# An antibody Fv against a loop-rich face of cytochrome c2

This site on cytochrome c2 from Rubrivivax gelatinosus mixes exposed hydrophobic side chains with basic residues and open loop backbone. A binder has to cover the nonpolar surface while compensating the polar groups it takes out of water. Every structure and outcome here comes from a computational prediction, and none from an experiment.

Target sequence: ATPAELATKAGCAVCHQPTAKGLGPSYQEIAKKYKGQAGAPALMAERVRKGSVGIFGKLPMTPTPPARISDADLKLVIDWILKTP

Starting Fv: VH: QVQLVQSGAEVKKPGASVKVSCKASGYNIAKYINNWMRQAPGQGLEWMGWIVQILGLTKYADKFQGRVTFTLDTSISTAYMELSRLRSDDTAVYYCARDDGAAPAPAYWGQGTLVTVSS VL: DVVMTQSPLSLPVTLGQPASISCRSSQSLETELSGTLLHWYLQKPGQSPQLLIYKASNRASGVPDRFSGSGSGTDFTLKISRVEAEDVGVYYCMQTAFMKSTFGQGTKLEIK

Binder residues carry H: or L: for the heavy or light chain, and target residues have no prefix. Numbering is sequential along each chain. Each variant is compared with its parent sequence, the best design up to that point.

At the outset, CDR-H1 and CDR-H2 cover Val14, Cys15, Leu23, Leu59 and Pro60. H:Asp99 pairs with Lys58, and CDR-L1 reaches Tyr34, Arg47 and Ile55.

## CDR-H3 and the edge of CDR-L3

The first variant changes H:Gly101 to Thr and L:Met99 to Glu. The glycine grazes Lys21 and Gly22, while the methionine lies against Val53 and Pro60. The modelled interface is about as good as before, so the parent sequence stays. Threonine meets Gly22, glutamate keeps only Val53, and L:Leu33 loses its hold on Ile55, so gains and losses may cancel.

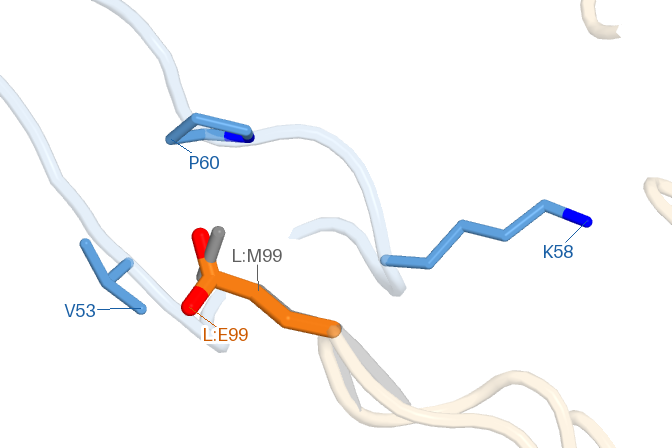
L:Met99 to Glu, with the old side chain gray, the new one orange, and target residues Val53, Lys58 and Pro60 blue. Only one of the repeated predictions is pictured each time, with dashes for its possible hydrogen bonds; the text counts only contacts that most of the models share.

H:Ala102 to Glu replaces a residue that only brushes Lys21. The variant performs much like the parent sequence in silico and is set aside. Glutamate does form a salt bridge with Lys21, but perhaps this only repays the cost of desolvating and ordering a flexible side chain.

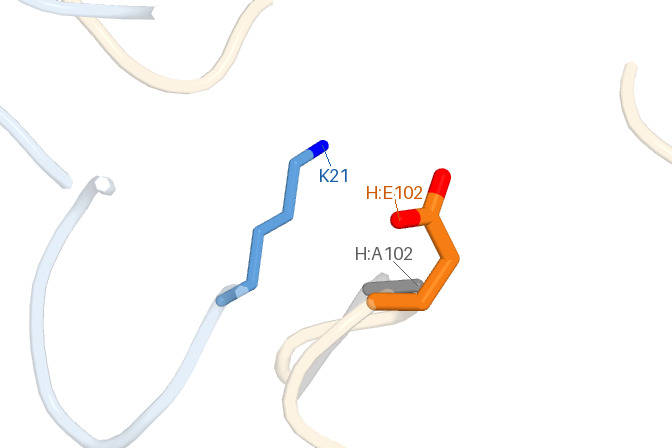
H:Ala102 to Glu, beside Lys21.

H:Pro104 to Asp alters a position with no consistent target contact. The modelled interface improves, and this becomes the parent sequence. Aspartate forms a salt bridge with Lys21, and H:Gly101 gains a backbone hydrogen bond to the same lysine. A carboxylate seems better placed here than at H:102, though removing proline may also let the loop adjust.

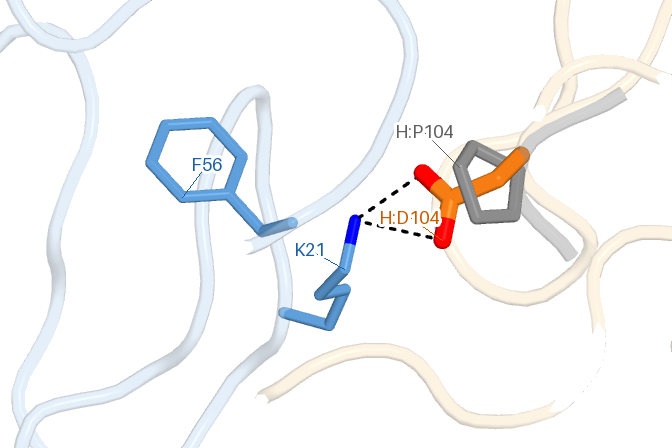
H:Pro104 to Asp, with Lys21 and Phe56.

## CDR-L1 and the two CDR3 loops

The next variant combines L:Glu32 to Asp with L:Leu33 to Ile. The glutamate touches Lys33, hydrogen-bonds to Tyr34 and pairs with Arg47. The leucine contacts Pro25, Ile30, Lys33 and Ile55, and both residues bond to Ile55 through the backbone. The result is a far poorer predicted binder and is dropped.

Aspartate, a methylene shorter, loses Tyr34 and Arg47. The β-branched isoleucine gives up Ile55 for Glu29 and Phe56, and backbone bonds to Lys21 and Lys58 disappear elsewhere. Reach and shape probably matter in this loop, but the two substitutions cannot be judged separately.

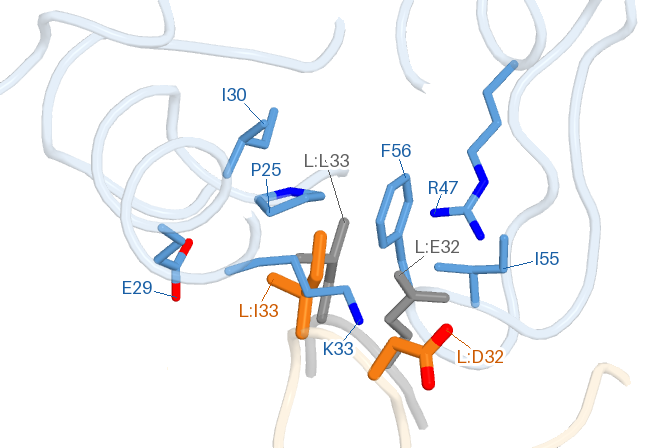
L:Glu32 to Asp and L:Leu33 to Ile, among Pro25, Glu29, Ile30, Lys33, Arg47, Ile55 and Phe56.

H:Gly101 to Tyr comes together with L:Met99 to Glu. In the parent sequence, the glycine has its backbone bond to Lys21 and the methionine touches Pro60. The pair is predicted to stabilize the complex, and both are carried forward. Tyrosine keeps the bond and covers Gly22 and Leu23, glutamate rests against Val53, and H:Leu55 picks up Leu59. Since the same glutamate brings no gain alongside threonine, the aromatic ring is the likelier contributor, although no variant isolates it.

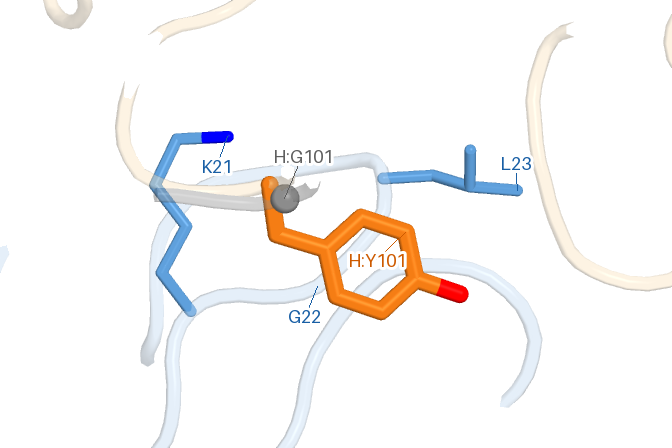
H:Gly101 to Tyr, with Lys21, Gly22 and Leu23.

L:Ala97 to Ser adds a hydroxyl to a side chain that skims Gly57 and Lys58. Predicted binding hardly moves, and alanine stays. Serine's contacts are just as faint, and the backbone bonds gained from CDR-L1 to Lys33 and Ile55 bring no evident benefit.

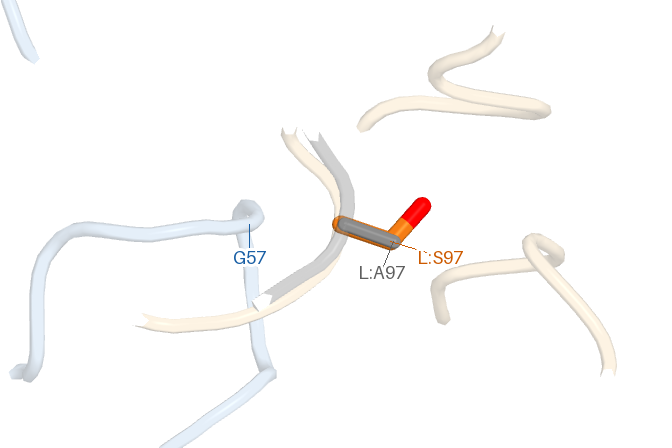
L:Ala97 to Ser, near Gly57.

## CDR-H1 and CDR-H2 at the hydrophobic patch

H:Val52 to Trp enlarges a residue that sits against Leu23. This variant underperforms badly in silico and is discarded. It yields no reliable binding geometry, so its contacts cannot be read. Plausibly, the indole does not fit the space that valine occupies.

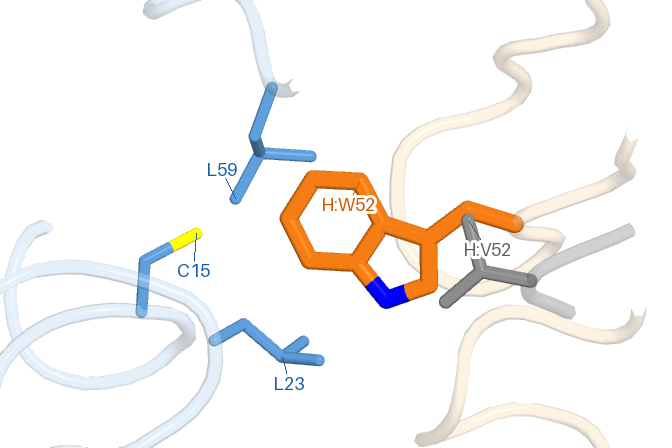
H:Val52 to Trp, with Cys15, Leu23 and Leu59.

H:Asn34 to Leu changes a residue that makes no lasting contact with the target. The modelled interface holds level, and the substitution is not kept. Leucine does not engage the target either, which probably explains the indifference.

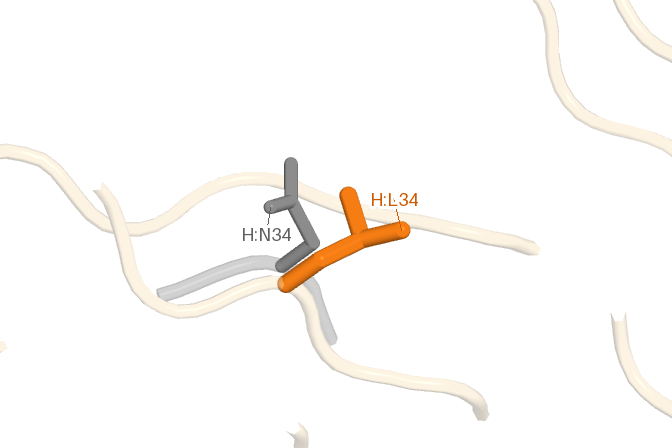
H:Asn34 to Leu, with no target residue near enough to draw.

H:Ile54 to Tyr puts a ring where an aliphatic side chain meets Val14. The modelled interface deteriorates, so isoleucine remains. Tyrosine still touches Val14, and the contacts offer no clear explanation. A compact, wholly nonpolar group may simply fit better.

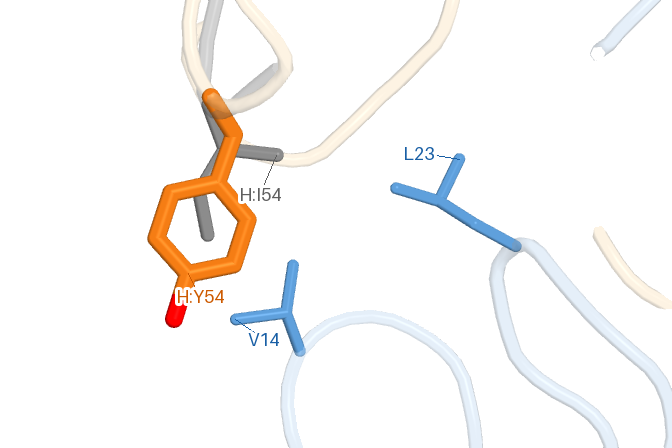
H:Ile54 to Tyr, with Val14 and Leu23.

## Around Lys58 and Lys21

L:Ala97 to Leu is paired with L:Glu99 to Leu. The alanine lies at the fringe of Gly57 and Lys58, and the glutamate contacts Val53. Together they give a poorer predicted binder, and neither is retained. L:Leu97 reaches Gly54 and L:Leu99 covers Val53 and Pro60, but H:Trp50 loses Lys58 and H:Leu55 loses Leu59. The new light-chain contacts may come at the expense of heavy-chain packing.

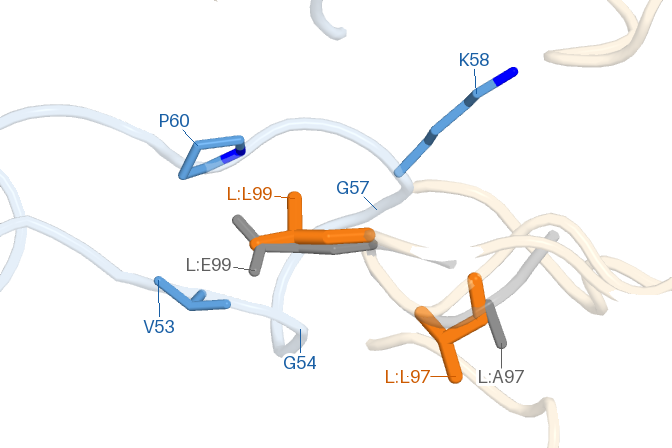
L:Ala97 to Leu and L:Glu99 to Leu, with Val53, Gly54, Gly57, Lys58 and Pro60.

L:Glu99 to Arg reverses the charge next to Val53. In silico it roughly ties with the parent sequence, which stays. Arginine touches Val53 too, while Lys58 gains a hydrogen bond from H:Asn35 and loses contact with H:Ile33. Charge at L:99 appears to matter little.

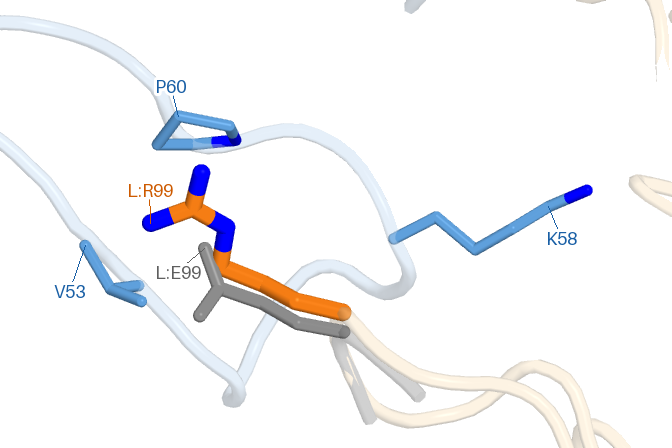
L:Glu99 to Arg, with Val53, Lys58 and Pro60.

Another variant joins H:Ile33 to Leu with L:Lys55 to Glu. The isoleucine contacts Leu23, Lys58 and Leu59, and the binder's lysine just reaches Lys21. The combination is predicted to destabilize the complex and is dropped. Glutamate makes a salt bridge with Lys21, but leucine loses Leu23 and H:Tyr101 loses its backbone bond to Lys21. Either altered packing or competition for an already paired lysine could be responsible.

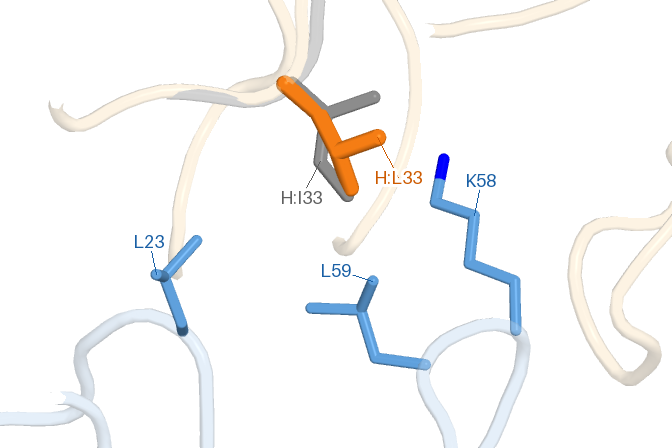
H:Ile33 to Leu, with Leu23, Lys58 and Leu59.

## The periphery and the loop from Gly54 to Pro60

H:Thr58 to Lys adds a charge at a position without a regular target partner. Predicted binding is essentially unchanged, and threonine stays. The lysine finds no partner either, presumably because it lies outside the interface.

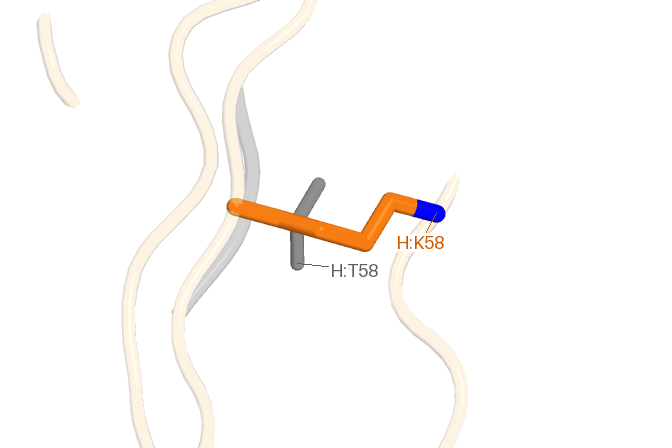
H:Thr58 to Lys, with no target residue within drawing range.

L:Ser34 to Gly removes a side chain in marginal contact with Phe56. The variant outperforms the parent sequence in silico and replaces it. Glycine only grazes Ile55 and Phe56, but neighbouring L:Leu33 regains its backbone bond to Ile55. That bond also returns with L:Ser97, to no advantage, so it is unlikely to be the whole reason. Glycine's conformational freedom may let the loop settle with less strain.

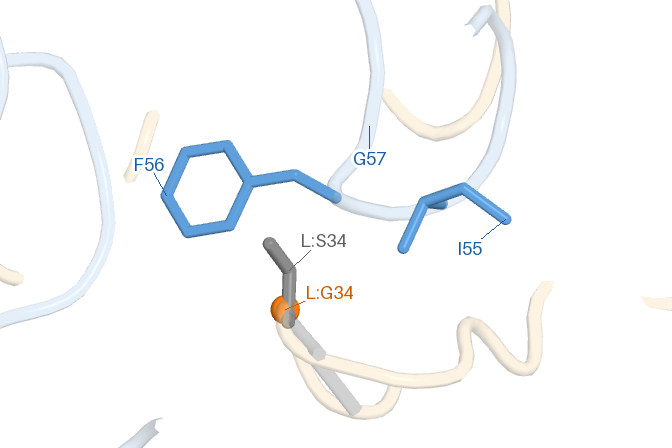
L:Ser34 to Gly, beside Ile55, Phe56 and Gly57.

H:Ile33 to Tyr is combined with L:Ala97 to Gln. The isoleucine sits among Leu23, Lys58 and Leu59, while the alanine brushes Gly57 and Lys58. The modelled interface deteriorates sharply, and both are rejected. Tyrosine keeps the same partners and glutamine bonds to the backbone of Gly54 and Lys58, yet H:Trp50 loses Lys58 and Leu59, and H:Ile54 loses Val14. Extra bulk at either position may push CDR-H2 away.

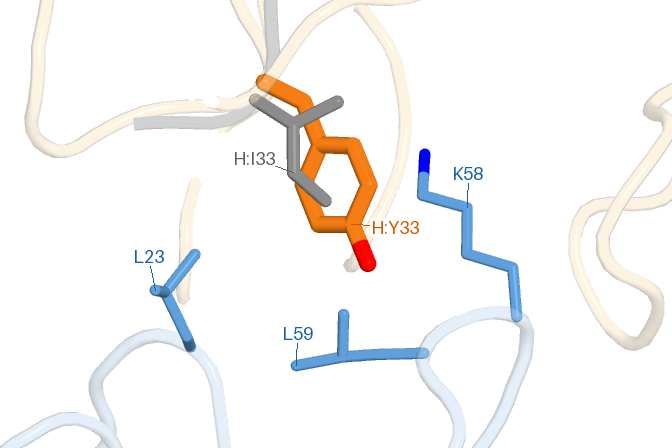
H:Ile33 to Tyr, with Leu23, Lys58 and Leu59.

H:Thr58 to Lys appears again, now with L:Glu30 to Asp. Neither original residue holds a contact with the target. The variant is an about equal predicted binder and is not adopted. Both new side chains stay clear of the target, and losses elsewhere, including the contact of H:Ile33 with Leu23, seem tolerable.

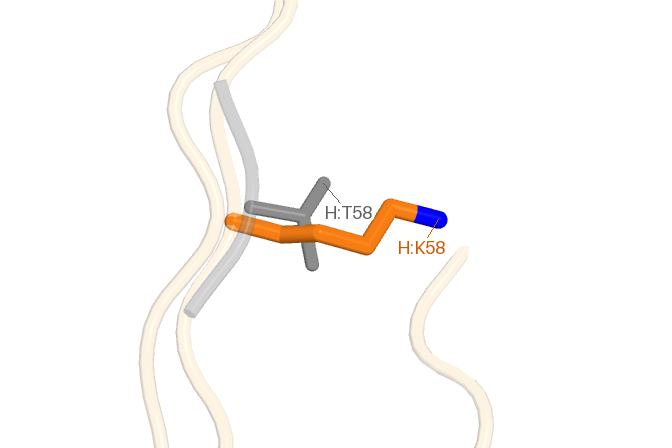
H:Thr58 to Lys, with no target residue close enough to show.

L:Glu99 to Pro replaces a residue that now only skirts Lys58 and Pro60. The modelled interface is no better or worse to speak of, and glutamate stays. Proline lightly touches Lys58, and CDR-L1 sheds some packing against Tyr34 and Phe56. The position again looks permissive.

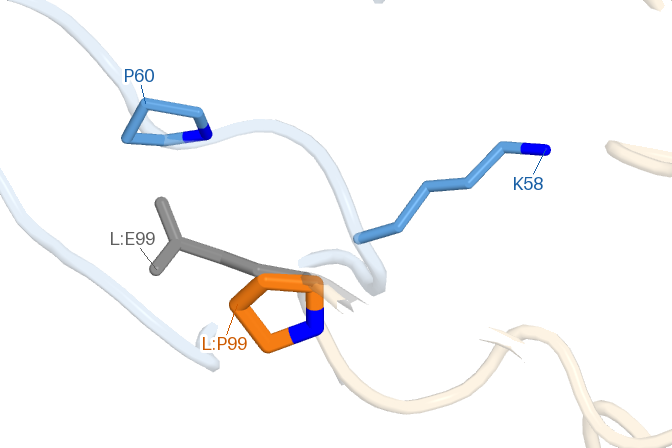
L:Glu99 to Pro, with Lys58 and Pro60.

## The interface as a whole

The best design carries H:Gly101 to Tyr, H:Pro104 to Asp, L:Ser34 to Gly and L:Met99 to Glu. It is a far better predicted binder than the starting Fv, and its interface is modelled with confidence.

Final Fv: VH: QVQLVQSGAEVKKPGASVKVSCKASGYNIAKYINNWMRQAPGQGLEWMGWIVQILGLTKYADKFQGRVTFTLDTSISTAYMELSRLRSDDTAVYYCARDDYAADAPAYWGQGTLVTVSS VL: DVVMTQSPLSLPVTLGQPASISCRSSQSLETELGGTLLHWYLQKPGQSPQLLIYKASNRASGVPDRFSGSGSGTDFTLKISRVEAEDVGVYYCMQTAFEKSTFGQGTKLEIK

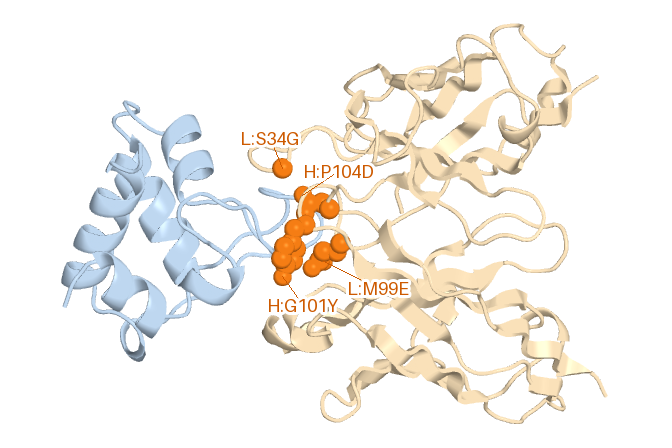
The final complex, with the target pale blue, the binder pale orange, and side chains that differ from the start as orange spheres.

The predictions favor well-placed carboxylates facing the target's basic residues: H:Asp99 at Lys58, H:Asp104 at Lys21 and L:Glu32 at Arg47. A salt bridge alone guarantees nothing, as the acids at H:102 and L:55 show.

Over the hydrophobic patch, they favor compact aliphatic residues at H:33, H:52 and H:54, alongside H:Trp50, H:Leu55 and H:Leu57, with an aromatic ring apparently welcome at H:101. In CDR-L1, the preferred combination is L:Glu32, L:Leu33 and L:Gly34, with backbone bonding to Ile55. Small side chains suit L:97, while L:99 accepts varied chemistry.

The changes to avoid, on these predictions, are large aromatics at H:52 and H:54, shortening L:32 while changing the branching at L:33, and added bulk around the Lys58 loop that costs the heavy chain its packing.